Side-chain changes in a minibinder for a DUF6455 family protein

The target is a DUF6455 family protein from an unclassified Actibacterium.

Target sequence: MFGFAKLEEHGKLVDKMADAVGVDLDEMEQRGELSLEAREDLVKRCVGCADTCDCQQYLAQTPPGSAEAAPDYCLNRDAFAAMRGAKG

Starting binder sequence: SSKKHMKKLVKFFKKIARFIKKQGLRLLYNQMKRNIKALIRAFKKGDVTFFMFVLIQIRKLIKKVIKKVKRMKANN

Folding the sequences together gives this model.
């Protein structure tokens, strides 16, 4: 069971990583292109990640839209790749 | 009881949804409707984690509404 703070913290990390690879999750959700269940899945995978320090350091050095793919350790790497491909 | 608190919470969020609609913010209104439905589903299923997650999304949506309404007023 994850607390409110963990969900919020990892929600921000997921959002920042998506931004880094050029995916705007907030806009997708607003448009109905991303379900709440799918977004929760991204956050839950992120909460299970052992590399949050590496993730935070990577994101501090990675401007929005500047990455072609999430780092190898990111459990959401494939999900972000799929979203990038769907946007074309 | 928890059902009474849930009913009050849903009524409050529906009032916010009507306000969003009156502002002409159609996409945010549709998002709020989806969020309220998801909140009700999570409550009925007893899915506490998803319930909390949807509350976070509703809070983010309300912040976006406040920002947009402030911009609309500043342009006048």
């Amino acid at each position: 069971m994850f607390g409110f703070a963990k969900l919020e913290e990892h929600g921000k990390l997921v959002d920042k990583m998506a931004d880094a690879v050029g995916v705007d999750l907030d806009e997708m959700e607003q448009r109905g292109e991303l379900s709440l269940e799918a977004r929760e899945d991204l956050v839950k995978r992120c909460v299970g990640c052992a590399d949050t320090c590496d993730c935070q350091q990577y994101l501090a050095q990675t401007p929005p839209g500047s990455a072609e793919a999430a780092p190898d350790y990111c459990l959401n790497r494939d999900a972000f790749a799929a979203m990038r491909g769907a946007k074309g | 009881s928890s059902k009474k608190h849930m009913k009050k919470l849903v009524k409050f969020f529906k009032k916010i949804a009507r306000f969003i609609k009156k502002q002409g913010l159609r996409l945010l209104y549709n998002q709020m409707k989806r969020n309220i439905k998801a909140l009700i589903r999570a409550f009925k299923k007893g899915d506490v984690t998803f319930f909390m997650f949807v509350l976070i999304q509703i809070r983010k949506l309300i912040k976006k509404v406040i920002k947009k309404v402030k911009r609309m007023k500043a342009n006048n």

All structures and binding outcomes described here are computed predictions, not measurements.

What does p.Phe53Trp + p.Arg59His, in binder helix 3, do to the starting design? Predicted binding is greatly reduced. Trp53 keeps the old ring's contacts with target Arg39, Glu40 and Val43 but loses Leu36, and the shorter, mostly neutral His59 gives up a salt bridge to target Glu8. Either could be responsible. The template, meaning the best design so far, is replaced only when a variant improves on it.

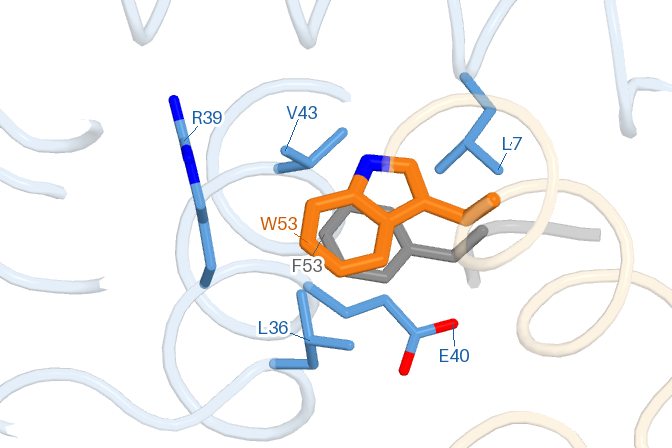
Close-up of p.Phe53Trp, old side chain gray and new orange, with target Leu36, Arg39, Glu40 and Val43 in blue. Only one of the repeated predictions is pictured each time, with dashes for its possible hydrogen bonds; only those that persist from model to model count as bonds in the text.

How does p.Leu28Val + p.Arg59Gln + p.Lys60Ile compare? It sharply reduces predicted binding, and the variant cannot be placed reliably on the target. In the template, Leu28 touches target Gln30, Arg59 pairs with target Glu8, and Lys60 with target Asp15 and Asp26. Removing positive charge opposite these acids is a plausible cause.

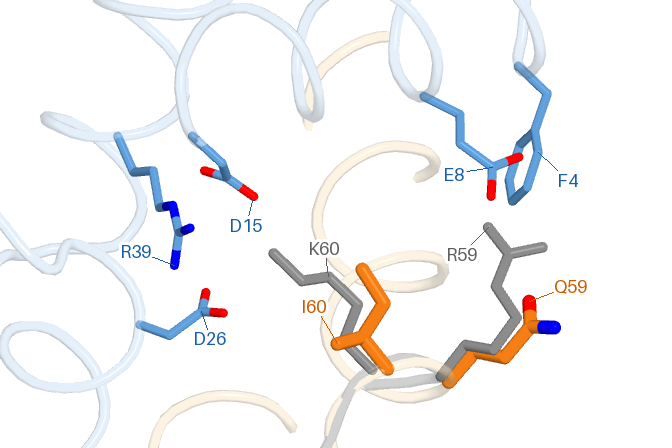
Changes p.Arg59Gln + p.Lys60Ile, laid onto the template's pose, with target Glu8, Asp15 and Asp26.

What follows from p.Leu28Asn + p.Thr49Ala + p.Phe50Lys? Predicted binding is much reduced. Asn28 hydrogen-bonds to target Gln30, but the small Ala49 only grazes target Leu7. Lys50 pairs with target Glu40 while surrendering the ring's contacts with Leu36 and Glu37, suggesting that a salt bridge cannot replace nonpolar coverage here.

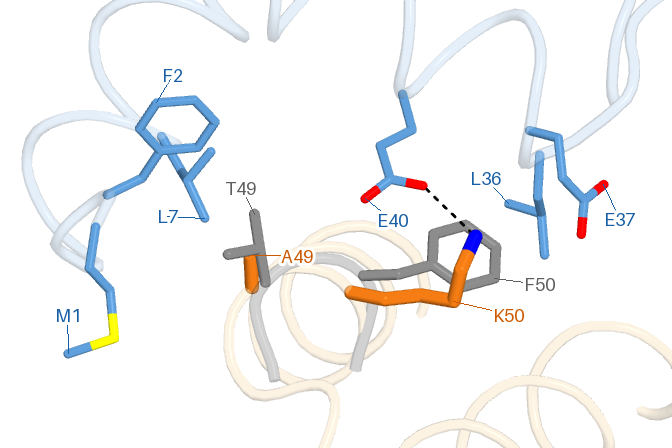
Changes p.Thr49Ala + p.Phe50Lys with target Leu7, Leu36, Glu37 and Glu40.

How does p.Phe50Asn + p.Gln57Trp, in helix 3, fare? Predicted binding is reduced by a wide margin, with no dependable pose. Asparagine probably cannot cover target Leu36, Glu37 and Glu40 as Phe50 does, and tryptophan may be too bulky where Gln57 meets target Glu29 and Leu36.

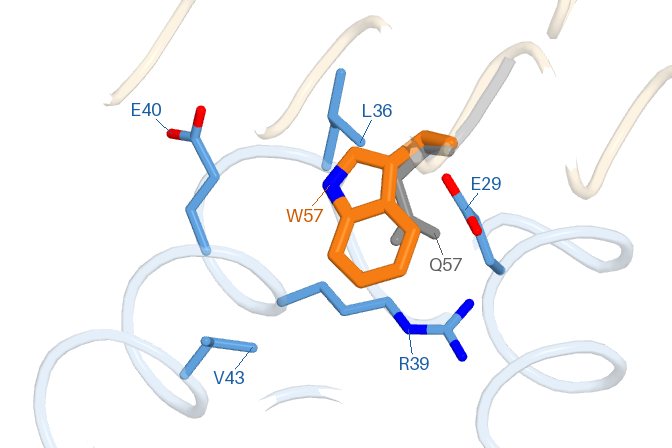
Change p.Gln57Trp with target Glu29, Leu36 and Arg39.

What about p.Leu28Gln + p.Gln31Lys, in helix 2? Predicted binding is essentially unchanged. Both positions let go of target Gln30, and Lys31 pairs with target Glu29 while approaching the like-charged Arg39. Binder Arg34 loses its hydrogen bonds to the target backbone as binder Lys64 reaches target Asp26, so gains and losses may cancel.

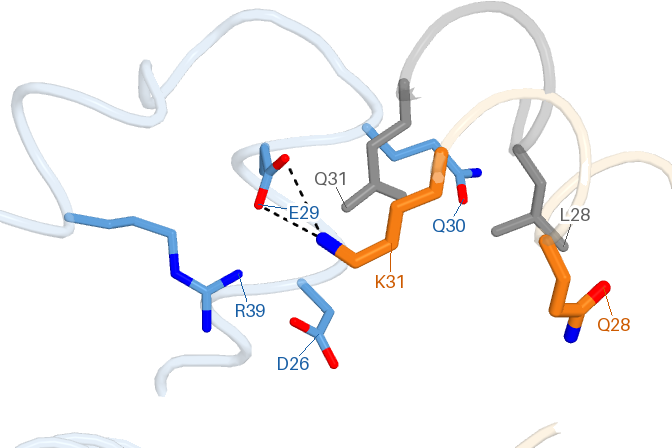
Changes p.Leu28Gln + p.Gln31Lys with target Glu29, Gln30 and Arg39.

What is the effect of p.Lys22Arg + p.Lys60Arg? Predicted binding is improved, and this variant becomes the template. Position 22, in helix 1, has no lasting target contact either way. Arg60 keeps lysine's salt bridges to target Asp15 and Asp26, and binder Val54 now meets target Leu36. Arginine's broad guanidinium group may span the acids better, though that change is not tested alone.

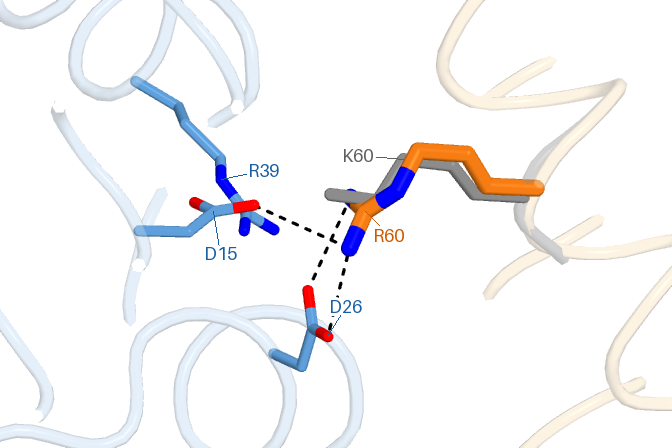
Change p.Lys60Arg with target Asp15, Asp26 and Arg39.

Where does p.Arg41Lys + p.Thr49Ser + p.Arg60His lead? It reduces predicted binding. Lys41 preserves the salt bridge to target Glu37, and Ser49 trades contact with target Phe2 and Leu7 for a hydrogen bond to Glu40. His60 no longer pairs with target Asp15 or Asp26, a likely contributor to the loss.

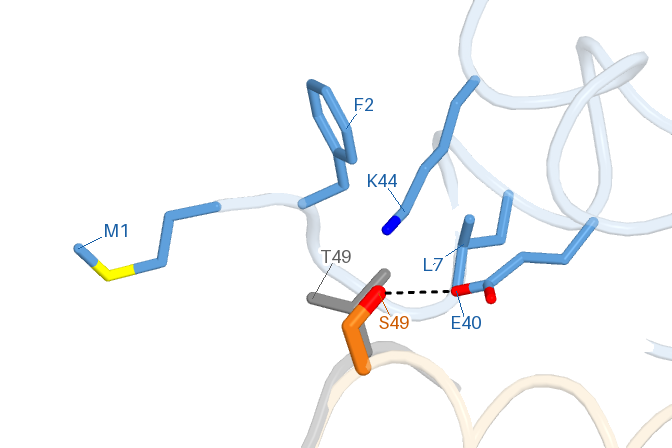
Change p.Thr49Ser with target Phe2, Leu7 and Glu40.

What happens with p.Gln31Glu + p.Gln57Met? Predicted binding stays about the same. Glu31 still touches target Gln30 but sits near the like-charged Glu29. Met57 loses the hydrogen bond to target Glu29 and lies against Leu36 and Arg39, where its flexible nonpolar chain may compensate.

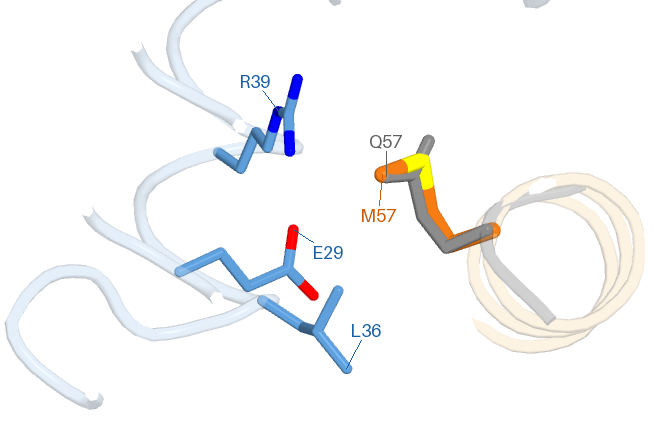
Change p.Gln57Met with target Glu29, Leu36 and Arg39.

How does the template respond to p.Arg34Leu + p.Val48Ser + p.Gln57Arg? Predicted binding is strongly reduced. Leucine's side chain cannot make Arg34's hydrogen bonds to the backbone of target Glu29 and Gln30, and Ser48 scarcely reaches target Met1. Arg57 pairs with target Glu29 but brings positive charge beside Arg39. Binder Asn35 and Phe53 also leave target Leu36, so several losses may add up.

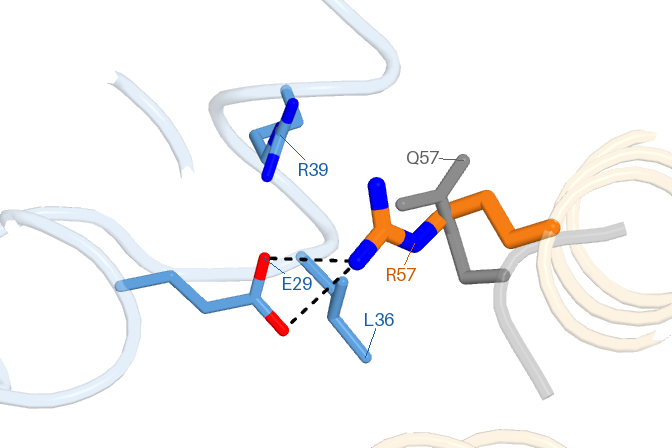
Change p.Gln57Arg with target Glu29, Leu36 and Arg39.

What does p.Lys4Ala + p.Arg60Lys do? It greatly reduces predicted binding, which the contacts do not explain. Position 4, in helix 1, has no stable target partner, and Lys60 still pairs with target Asp15 and Asp26. The result fits a preference for arginine at 60, but an indirect effect of Ala4 remains possible.

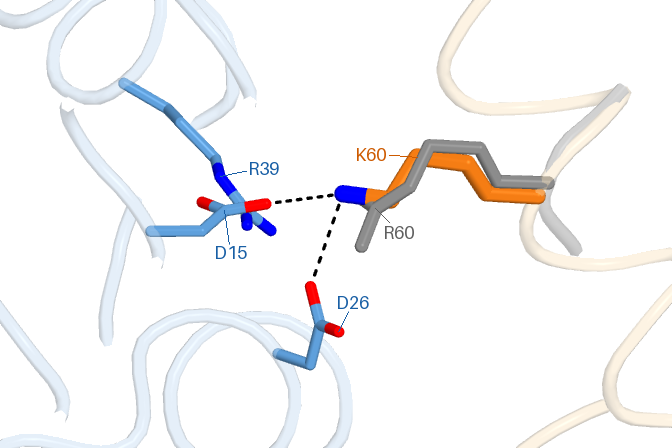
Change p.Arg60Lys with target Asp15, Asp26 and Arg39.

How does p.Gln31Lys + p.Ile56Arg turn out? Predicted binding is heavily reduced, and the binder's placement becomes uncertain. Lys31 is tolerated in an earlier variant, so suspicion falls on Arg56, which puts a charge where isoleucine rests against the target's hydrophobic Phe4 and Leu7.

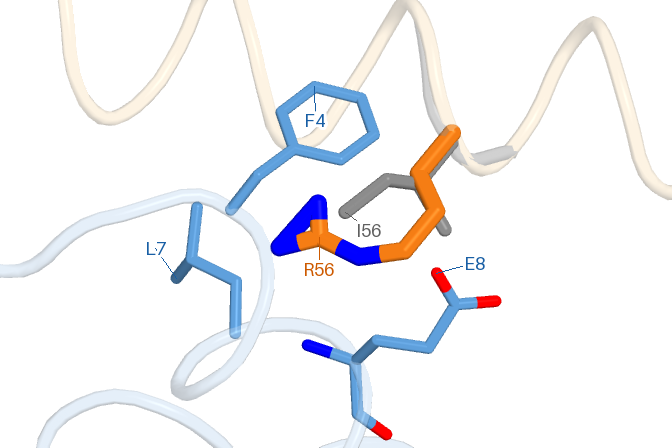
Change p.Ile56Arg, laid onto the template's pose, with target Phe4, Leu7 and Glu8.

What comes of p.Leu28Asn + p.Phe50Leu? Predicted binding is improved, and both changes enter the template. Asn28 turns a glancing contact with target Gln30 into a hydrogen bond, and binder Gln31 gains one to target Glu29. Leu50 loses target Leu36 but holds Glu37 and Glu40. Since Asn28 also appears in the Lys50 variant, that earlier loss probably stems from Lys50 or Ala49.

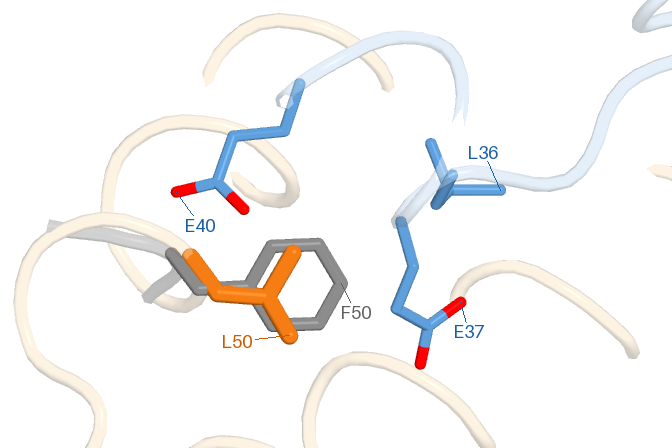
Change p.Phe50Leu with target Leu36, Glu37 and Glu40.

What is the result of p.Ala38Asn + p.Ile56Trp + p.Lys64Arg? Predicted binding is roughly unchanged. Asn38 stays against target Leu36, Trp56 adds target Gly11 and a hydrogen bond to Glu8, and Arg64 pairs with target Asp26. Meanwhile binder Leu27 and Gln31 lose target Gln30, perhaps offsetting these gains.

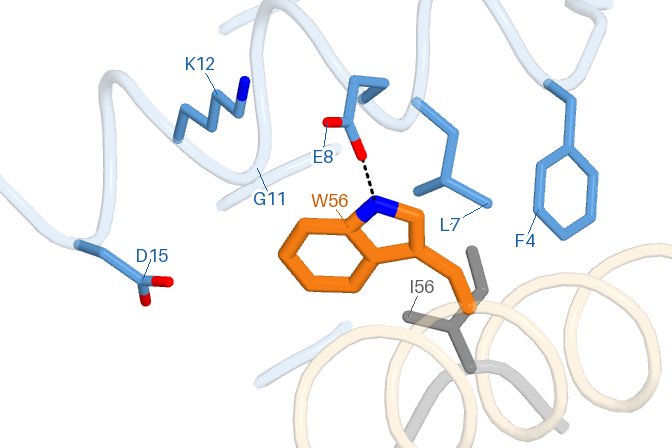
Change p.Ile56Trp with target Phe4, Leu7, Glu8 and Gly11.

How does p.Leu27Thr + p.Val48Tyr compare with the template? Its predicted binding is much reduced. Thr27 still touches target Gln30, but Tyr48 loses valine's contact with target Met1. Further along helix 3, Thr49 leaves target Leu7 and Val54 leaves target Leu36, suggesting that the helix sits differently.

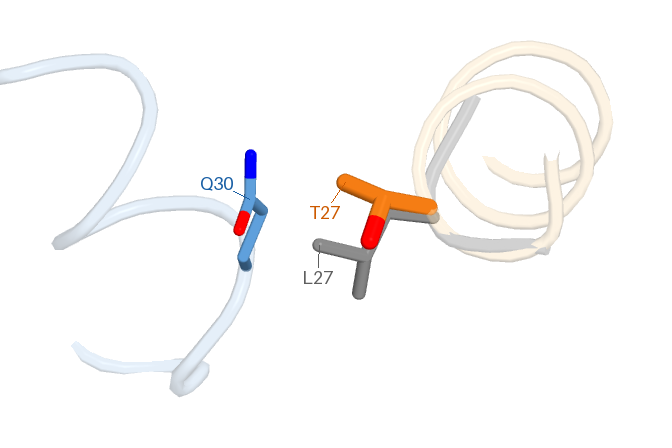
Change p.Leu27Thr with target Gln30, the old binder laid onto the new pose.

What about p.Lys4Arg + p.Asn35Gln + p.Leu50Phe? This variant improves predicted binding and becomes the template. Gln35, one carbon longer than asparagine, hydrogen-bonds to target Glu29 and rests on Leu36, both previously only brushed. The restored Phe50 also covers target Leu36, while Arg4 has no lasting target contact. Better reach at 35 and 50 is a reasonable explanation, but no change is isolated.

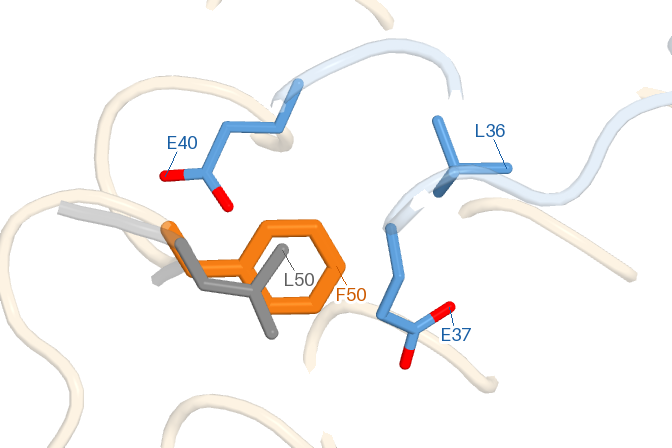
Change p.Leu50Phe with target Leu36, Glu37 and Glu40.

What follows from p.Leu27Ser + p.Arg60Pro? Predicted binding is sharply reduced. Ser27 adds hydrogen bonds to target Gln30, but Pro60 abandons the salt bridges to target Asp15 and Asp26. Lacking a backbone amide hydrogen, proline may also distort helix 3.

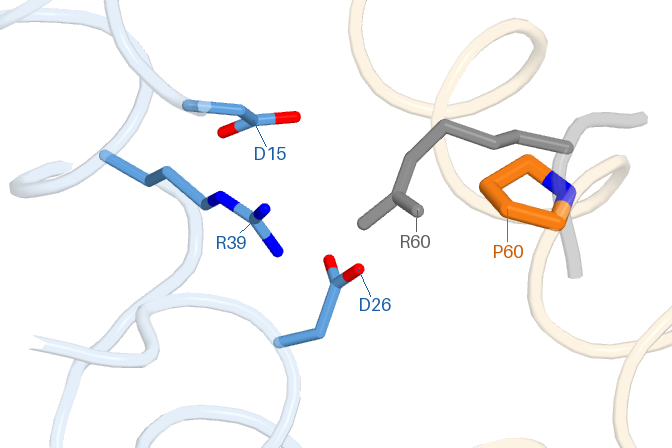
Change p.Arg60Pro with target Asp15, Asp26 and Arg39.

How does p.Leu27Lys + p.Arg41Lys, in helix 2, fare? Predicted binding is reduced. Binder Lys27 exchanges contact with target Gln30 for a salt bridge to target Glu27, and Lys41 still pairs with target Glu37. The contacts give no clear cause, although both variants carrying Lys41 lose ground.

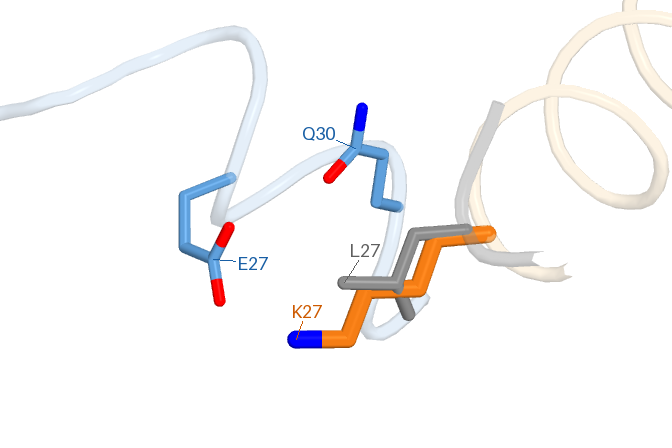
Change p.Leu27Lys with target Glu27 and Gln30.

What happens with p.Arg34Glu + p.Gln57Phe? Predicted binding is greatly reduced. Glu34 cannot donate arginine's hydrogen bond to the backbone of target Glu29, and its charge probably suits this acidic region poorly. Phe57 lies on target Arg39 instead of Leu36, and binder Phe50 loses its backbone hydrogen bond to target Glu40.

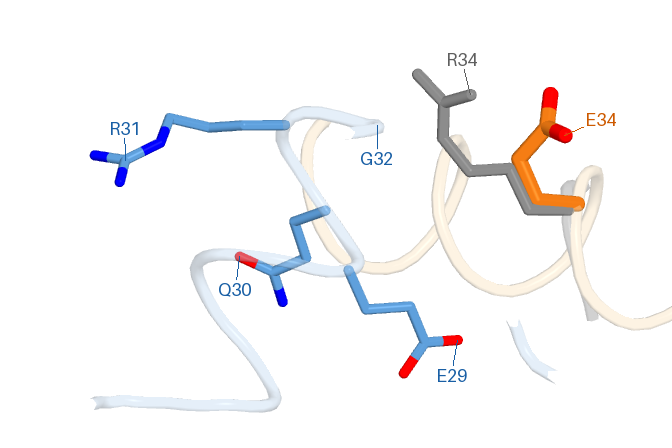
Change p.Arg34Glu with target Glu29, Gln30, Arg31 and Gly32.

The best design overall carries p.Lys4Arg + p.Lys22Arg + p.Leu28Asn + p.Asn35Gln + p.Lys60Arg, with position 50 back at phenylalanine. Its predicted binding is greatly improved over the start, and its interface is modelled with confidence.

Final binder sequence: SSKRHMKKLVKFFKKIARFIKRQGLRLNYNQMKRQIKALIRAFKKGDVTFFMFVLIQIRRLIKKVIKKVKRMKANN

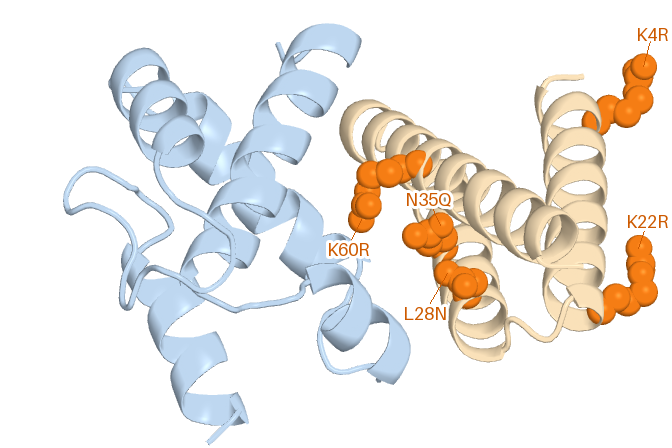
The whole final complex, with the target pale blue, the binder pale orange and side chains that differ from the start as orange spheres.

Against this target, the predictions favor a nonpolar face on binder helix 3. Phe50 and Phe53 together cover target Leu36, Glu37, Arg39, Glu40 and Val43, while Thr49, Met52 and Ile56 cover the patch formed by target Phe4 and Leu7. Leucine at 50 and tryptophan at 56 appear tolerated, whereas variants with lysine or asparagine at 50, or arginine at 56, fare much worse.

Around that face, they favor positive side chains opposite the target's acids: Arg60 for target Asp15 and Asp26, Arg59 for target Glu8, and Arg41 for target Glu37. Helix 2 does best with hydrogen-bond donors near target Glu29 and Gln30, as in binder Asn28, Gln31, Arg34 and Gln35, and with Leu27 retained. Binder position 57 suits glutamine or methionine.

The predictions argue against aromatic rings or arginine at binder position 57, replacing Arg34 or Val48, and removing the charge at 59 or 60. Because every variant combines changes, these preferences are inferences, and a new salt bridge is no assurance of improved predicted binding when existing contacts are lost along with it.